The target is a DUF4404 family protein from Nevskiaceae.

Target sequence: MDRQRLHQDLTELRQELEGLPTDAEARQRLLALIRRIETRLDVPSAAESRESLVGGIDEAIAEFEVEHPRAALLLQRIVHTLSSMGI

Starting binder sequence: STKEIIELLREILRRVRRRLRILRRKLKEDPGNEDKQELYELSKQQYRELKEKLRREERKNRGSDKGGGRDRRRED

Predicted complex (target, then binder):
């Protein structure tokens, strides 16, 4: 359930990326972040710590919260779901 | 290391605290905004969880000499 919810939030986040054509650097940073999240879910030996990943997500929330509140919300939901999974 | 985790948690908490102040103000200006309201509520929950984790990590760091350390439940 938590894994399905996470994949749904990631899918919606990718859809929000389509609404960011005027800020290509922010789009690329968000895509890279999505890949980091997916890597942690799919690779048991992922080198990145939980705290480092959460820090990167939180940094993105801070970046997007004013201009792109939907994206910031989805990122915050992802943080919440990761916490509930113990990841 | 424990010190690296503490620094990461402090940085995250500073950003989340700032986020809570901004959202509280923005929600007074736009109280029906469901996305901002949910972001505010989830950010409050994140703040509480990370602050508790920071307290645990700080206690570990202060007790580096296990023979001399005492487990204080609160440092507030």
């Amino acid at each position: 359930m938590d894994r399905q919810r996470l994949h749904q939030d990631l899918t919606e986040l990718r859809q929000e990326l389509e609404g960011l054509p005027t800020d290509a650097e922010a789009r690329q940073r968000l895509l890279a972040l999505i890949r980091r999240i997916e890597t942690r879910l799919d690779v048991p030996s992922a080198a990145e710590s939980r705290e480092s990943l959460v820090g990167g997500i939180d940094e993105a929330i801070a970046e997007f919260e004013v201009e792109h509140p939907r994206a910031a919300l989805l990122l915050q939901r992802i943080v919440h779901t990761l916490s509930s999974m113990g990841i | 290391s424990t010190k690296e985790i503490i620094e990461l948690l402090r940085e995250i908490l500073r950003r989340v605290r700032r986020r809570l102040r901004i959202l509280r103000r923005k929600l007074k200006e736009d109280p029906g905004n469901e996305d901002k309201q949910e972001l505010y509520e989830l950010s409050k929950q994140q703040y509480r969880e990370l602050k508790e984790k920071l307290r645990r990590e700080e206690r570990k760091n202060r007790g580096s000499d296990k023979g001399g350390g005492r487990d204080r439940r609160r440092e507030d």

Every structure and binding effect described here is a computed prediction, not a measurement.

The first mutant gives the binder lysine in place of Arg15, proline in place of Glu38 and lysine in place of Gln45, and is predicted to bind far worse than the starting design. No reliable complex emerges. Arg15, on the binder's first helix, forms a salt bridge with target Asp58, hydrogen-bonds to the backbone of target Gly55 and rests against target Glu59. On the second helix, Glu38 pairs with target Arg77, while Gln45 only grazes target His80. Proline removes that charge pair and tends to disrupt helices, but the substitutions cannot be judged separately.

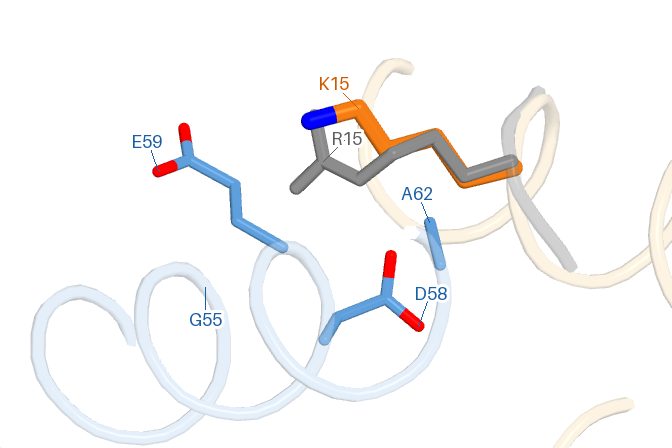
Lysine in place of binder Arg15 near target Gly55, Asp58 and Glu59, with the old side chain gray, the new one orange and target residues blue. Throughout, dashed lines are the polar contacts of just the one model drawn; the text follows the consensus of the predictions, so the two can differ.

Per the model, combining methionine in place of Leu8, lysine in place of Arg15 and asparagine in place of Asp35 probably impairs recognition severely. The binder's placement becomes uncertain. Leu8 originally lies against target Glu51, and Asp35 pairs with target Arg70. Neutral asparagine cannot make that salt bridge, and lysine offers fewer hydrogen-bonding options than arginine; either could contribute.

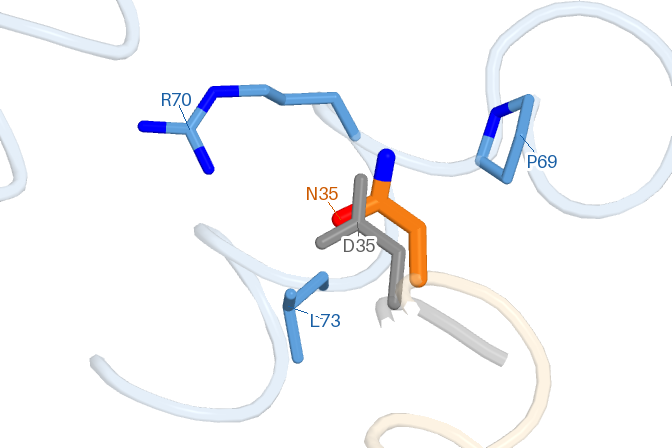
Asparagine in place of binder Asp35, with target Pro69, Arg70 and Leu73.

Tyrosine in place of Glu49 weakens predicted affinity. The glutamate, on the second helix, hydrogen-bonds to target Ser83, whereas the tyrosine only leans on it. A polar partner appears to serve this serine better than an aromatic surface does.

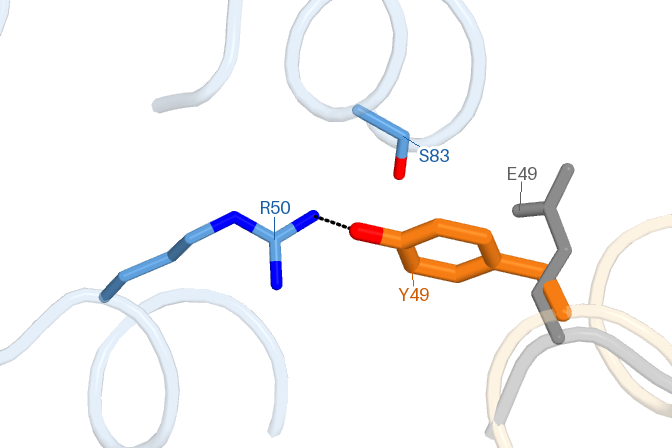
Tyrosine in place of binder Glu49, with target Arg50 and Ser83.

With tyrosine in place of Arg15, lysine in place of Glu38 and valine in place of Leu39, computed affinity decreases sharply. The model finds no dependable binding arrangement. Tyrosine cannot form the salt bridge to target Asp58, lysine puts a positive charge where Glu38 meets target Arg77, and valine shortens a side chain that contacts target Ala72, Leu73 and Gln76. Each is a plausible liability.

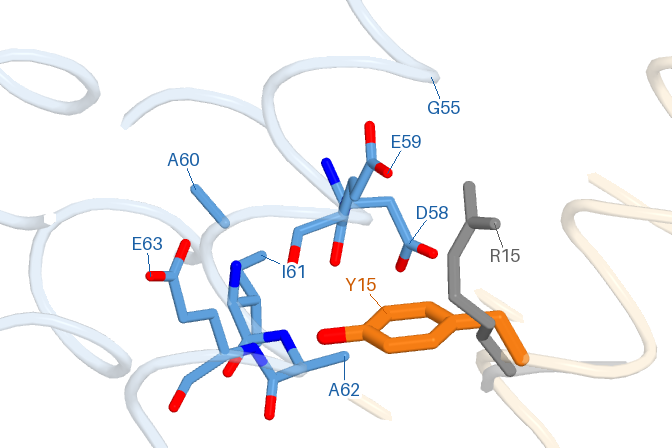
Tyrosine in place of binder Arg15 near target Gly55, Asp58 and Glu59, with the mutant overlaid on the earlier pose.

Applied to the incumbent, still the starting design, methionine in place of Ile12 strongly disfavors predicted binding. Ile12 sits on the first helix against target Val54, Gly55 and Asp58, and the mutant has no well-defined docking position. Since both residues are hydrophobic, shape probably matters: compact, branched isoleucine may fit this stretch of target helix as a longer, flexible chain does not.

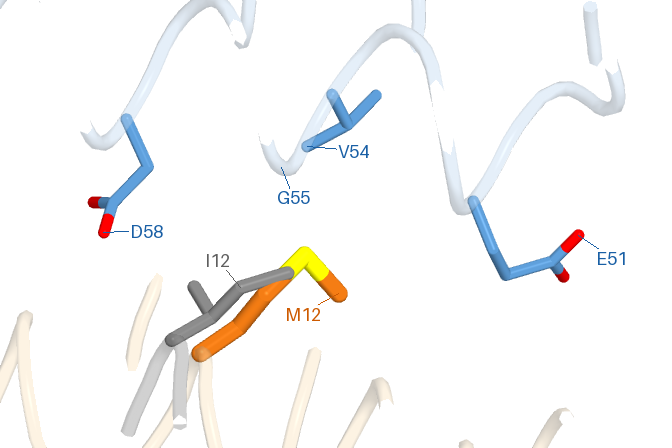
Methionine in place of binder Ile12, with target Glu51, Val54, Gly55 and Asp58.

As for methionine in place of Ile22, the binder ends up binding far better in the model. Farther along the first helix, the isoleucine scarcely reaches target Glu65, while methionine settles against both that residue and target Val66. The added nonpolar reach probably explains the gain, which comes even though binder Arg15 loses touch with target Glu59. Binder Lys53 also no longer lies close to the like charge of target Arg50. This mutant becomes the incumbent.

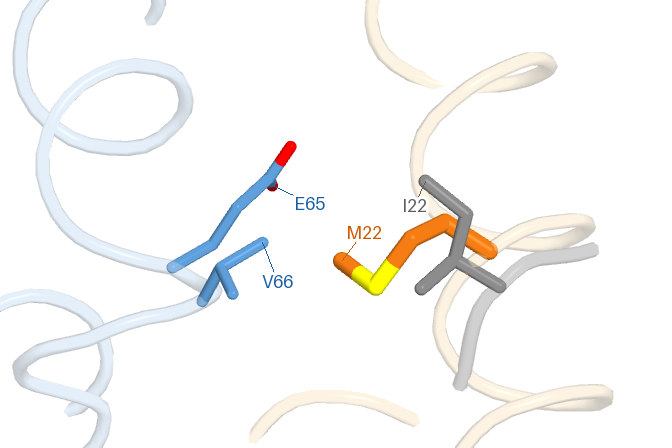
Methionine in place of binder Ile22, with target Glu65 and Val66.

Per the model, serine in place of Leu8, tryptophan in place of Glu38 and histidine in place of Gln46 together probably impair recognition greatly. No trustworthy complex is obtained. Serine offers less surface to target Glu51, tryptophan cannot form the salt bridge to target Arg77, and histidine alters a group that hydrogen-bonds to target Gln76. Their individual shares are unknown.

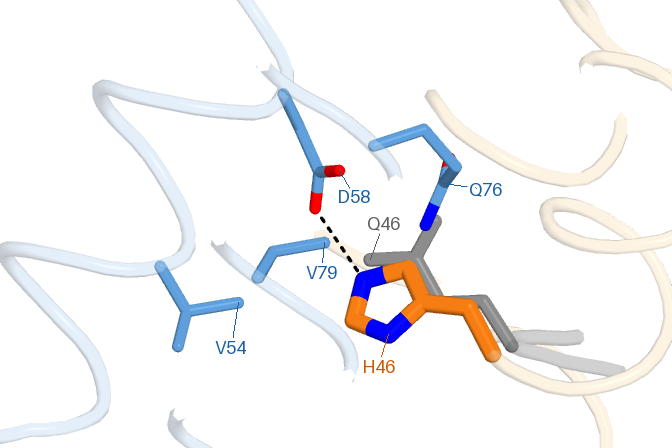
Histidine in place of binder Gln46, with target Val54, Asp58, Gln76 and Val79.

A mutant with aspartate in place of Met22, glutamate in place of Asp35 and isoleucine in place of Gln46 has much weaker predicted affinity. Its position on the target is unresolved. Aspartate brings a short, negative side chain toward acidic target Glu65, a likely mismatch. Glutamate lengthens the partner of target Arg70, and isoleucine has no polar group for target Gln76.

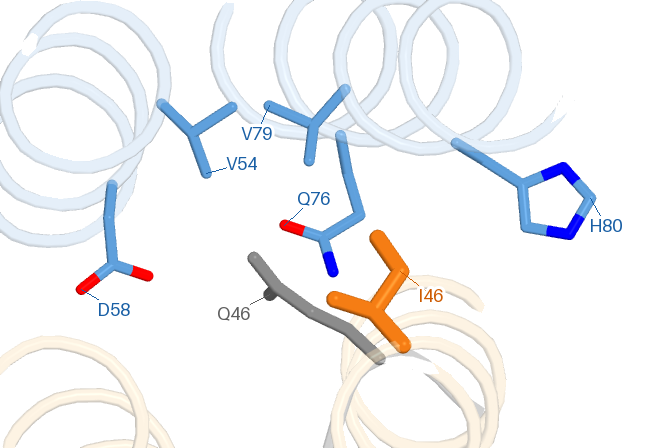
Isoleucine in place of binder Gln46, with target residues including Gln76, Val79 and His80.

As a result of valine in place of Leu39 alone, computed affinity falls steeply. The leucine projects from the second helix onto target Ala72, Leu73 and Gln76, and without it the model cannot place the binder reliably. Valine is shorter and less favorable in helices, so it may leave this patch underfilled. This substitution could by itself account for the result of the earlier triple mutant that contains it.

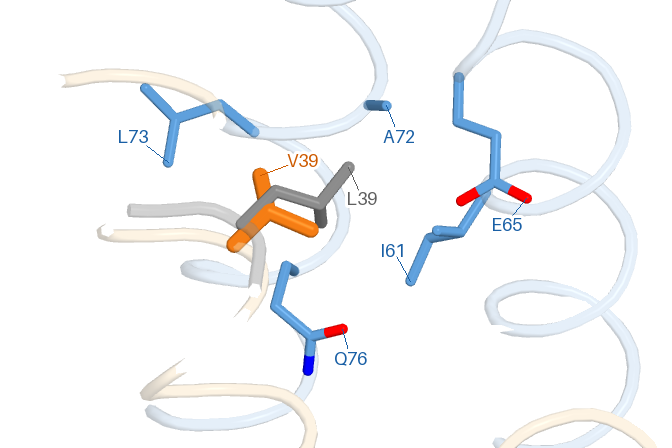
Valine in place of binder Leu39, with target Ile61, Glu65, Ala72, Leu73 and Gln76.

Applied to the incumbent, phenylalanine in place of Leu39, lysine in place of Arg48 and arginine in place of Lys53 jointly favor predicted binding. Phenylalanine keeps the leucine's contacts and extends to target Ile61 and Glu65. Position 48 makes no lasting contact either way, and Arg53 retains the salt bridge to target Glu51 while approaching positively charged target Arg50. Elsewhere, binder Gln46 gains contact with target Val79, but binder Arg15 loses its hydrogen bond to target Gly55. Better filling by the ring is a reasonable explanation, although it is not tested alone. All three substitutions are carried forward.

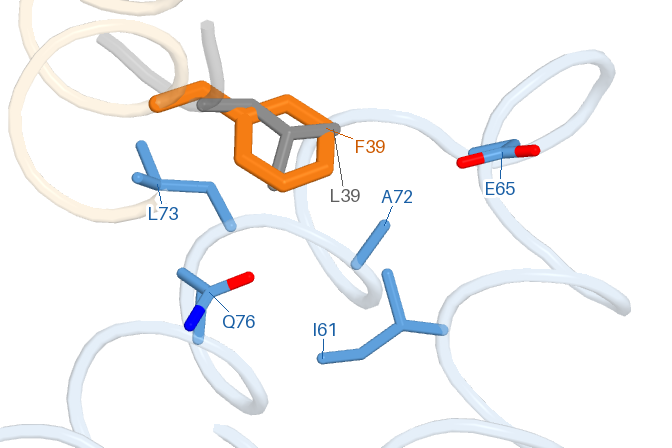
Phenylalanine in place of binder Leu39, with target Ile61, Glu65, Ala72, Leu73 and Gln76.

With histidine in place of Ile12, threonine in place of Glu38, tyrosine in place of Leu42 and histidine in place of Arg53, the binder is expected to bind far worse. The complex is too uncertain to yield contacts. The incumbent's salt bridges to target Arg77 and Glu51 both lose their charged partners, and rings replace Ile12 and Leu42, the latter normally set against target Gln76, Arg77 and His80. No single cause can be assigned.

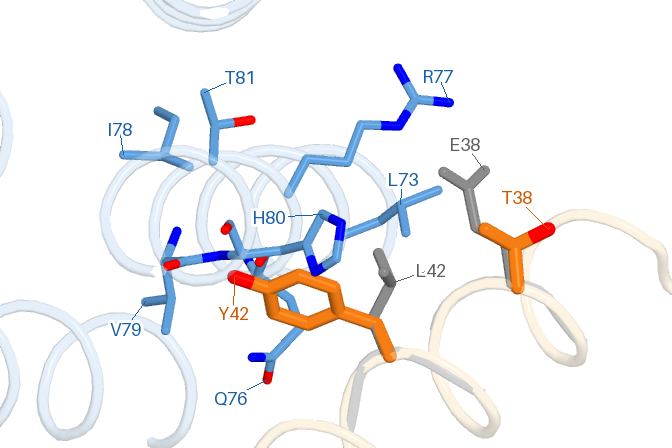
Tyrosine in place of binder Leu42 and threonine in place of binder Glu38 near target Leu73, Gln76, Arg77 and His80, with the mutant overlaid on the earlier pose.

Per the model, aspartate in place of Glu38, methionine in place of Gln45 and glutamine in place of Arg53 probably impair recognition. The shorter aspartate loses the salt bridge to target Arg77 and only brushes target Leu73. Methionine touches target His80 but gives up the hydrogen bond Gln45 makes to it in the incumbent. Gln53 hydrogen-bonds to target Arg50 and Glu51, removing both a repulsion and a salt bridge. Together, the lost interactions seem to outweigh the new ones.

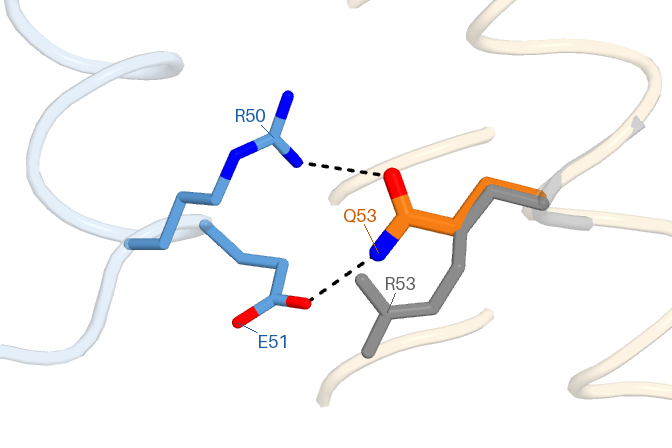
Glutamine in place of binder Arg53, with target Arg50 and Glu51.

Asparagine in place of Gln46 leaves predicted affinity essentially as is. Glutamine hydrogen-bonds to target Gln76 and lies against target Val79, while the shorter amide hardly reaches either. These contacts therefore appear dispensable in this design. The incumbent keeps Gln46.

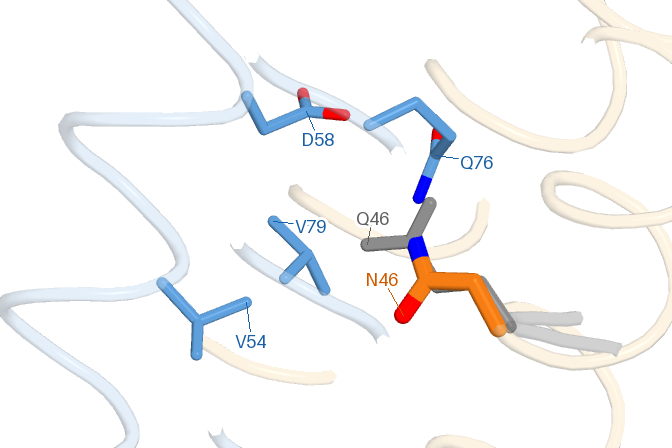
Asparagine in place of binder Gln46, with target Val54, Asp58, Gln76 and Val79.

With tyrosine in place of Lys36, threonine in place of Ser43, tyrosine in place of Glu57 and glycine in place of Asp65, computed affinity increases. Neither Lys36 nor Glu57, both on the second helix, contacts the target consistently. Tyr36 now rests on target Pro69, a natural partner for an aromatic ring, and Tyr57 lies against target Glu51 and hydrogen-bonds to it. Thr43 preserves serine's hydrogen bond to target Gln76, and binder position 65 remains without a stable contact. The tyrosines may supply the gain, but neither is isolated. This mutant becomes the incumbent.

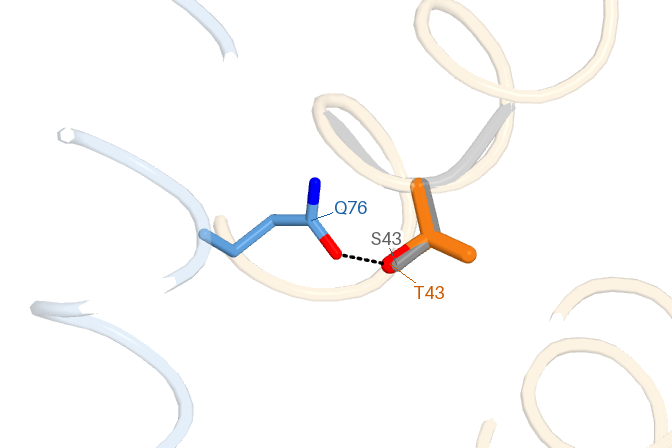
Threonine in place of binder Ser43, with target Gln76.

Applied together, glutamate in place of Arg15, lysine in place of Met22, aspartate in place of Glu38 and threonine in place of Arg53 strongly disfavor predicted binding. No credible docking position remains. Glutamate would set a like charge against target Asp58, and threonine cannot form the salt bridge to target Glu51. Aspartate may again fall short of target Arg77. Lysine could in principle pair with target Glu65, but no benefit is discernible in this combination.

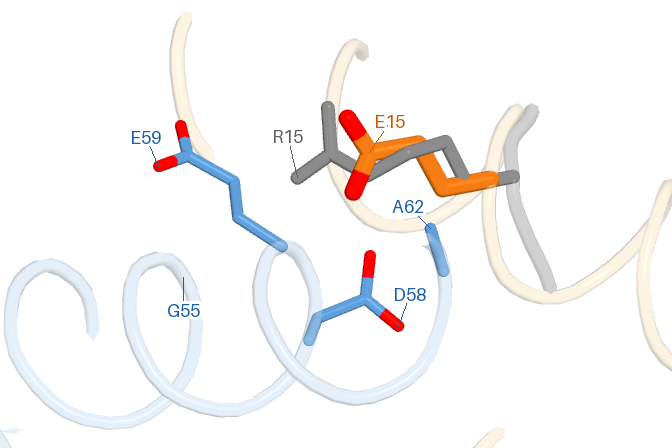
Glutamate in place of binder Arg15 near target Gly55, Asp58 and Glu59, with the mutant overlaid on the earlier pose.

As for glutamate in place of Leu8, lysine in place of Leu9 and glutamate in place of Leu42, the binder ends up binding far worse in the model. Both first-helix leucines lie against target Glu51, and neither replacement holds a contact. Glu42 touches target Leu73 instead of Gln76, Arg77 and His80. Binder Ile5 also leaves target Glu51, and binder Ile12 leaves target Gly55 and Asp58, while new contacts form around target Val66 and Pro69. Charging these nonpolar positions appears to shift the binder and loosen one end of the interface.

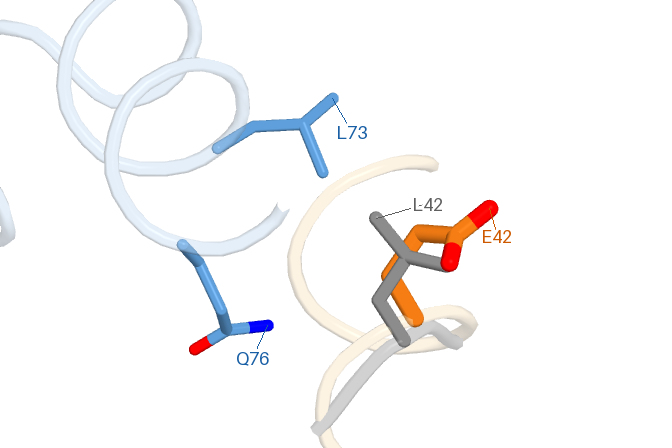
Glutamate in place of binder Leu42 near target Leu73 and Gln76, with the previous binder overlaid on the new pose.

Per the model, phenylalanine in place of Tyr57 probably leaves recognition intact. The ring still lies against target Glu51 but has no hydroxyl to hydrogen-bond with it, suggesting that this bond contributes little. The incumbent keeps Tyr57.

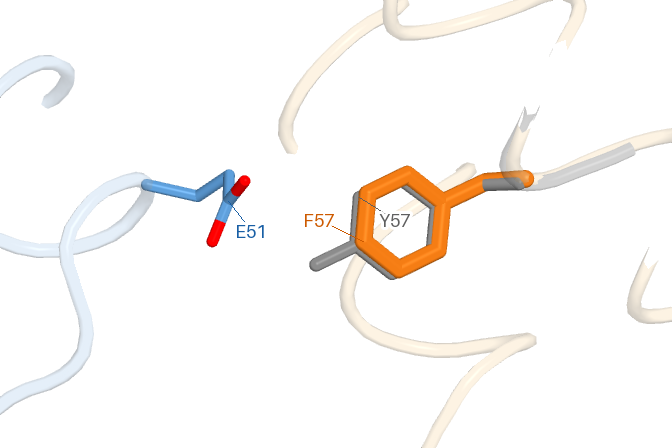
Phenylalanine in place of binder Tyr57, with target Glu51.

The best design overall carries Met22, Tyr36, Phe39, Thr43, Lys48, Arg53, Tyr57 and Gly65. It has a confidently modelled interface and is predicted to bind far better than the starting design.

Final binder sequence: STKEIIELLREILRRVRRRLRMLRRKLKEDPGNEDYQEFYELTKQQYKELKERLRRYERKNRGSGKGGGRDRRRED

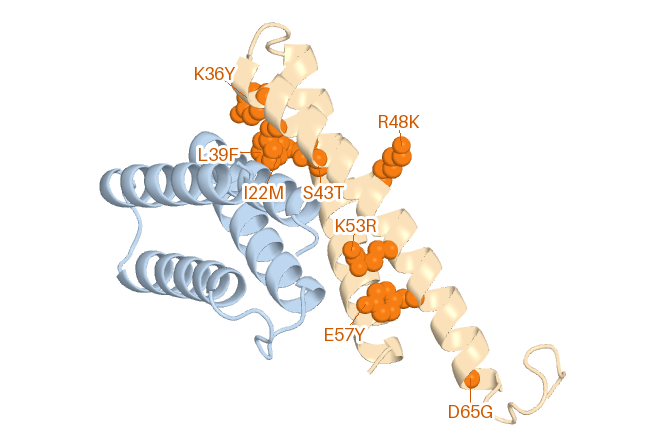
The final complex, with the target pale blue, the binder pale orange and side chains that differ from the start shown as orange spheres.

Against this target, the predictions favor well-fitted nonpolar side chains on both binder helices: isoleucine at 12 against target Val54 and Gly55, methionine at 22 against target Glu65, and leucine or phenylalanine at 39 against target Ala72 and Leu73. Combined substitutions give less direct support for leucines at 8, 9 and 42 and aromatic rings at 36 and 57.

The favored designs also match the target's charges. Binder Arg15 and Arg19 meet target Asp58 and Glu65, a basic residue at 53 meets target Glu51, and binder Asp35 and Glu38 meet target Arg70 and Arg77, though none of these pairs is tested alone. Glutamate is preferred to tyrosine at 49, opposite target Ser83, while the hydrogen bonds from binder positions 46 and 57 appear optional. The predictions argue against methionine at 12, valine at 39, charging the contact leucines, and combinations that remove or reverse the salt bridges.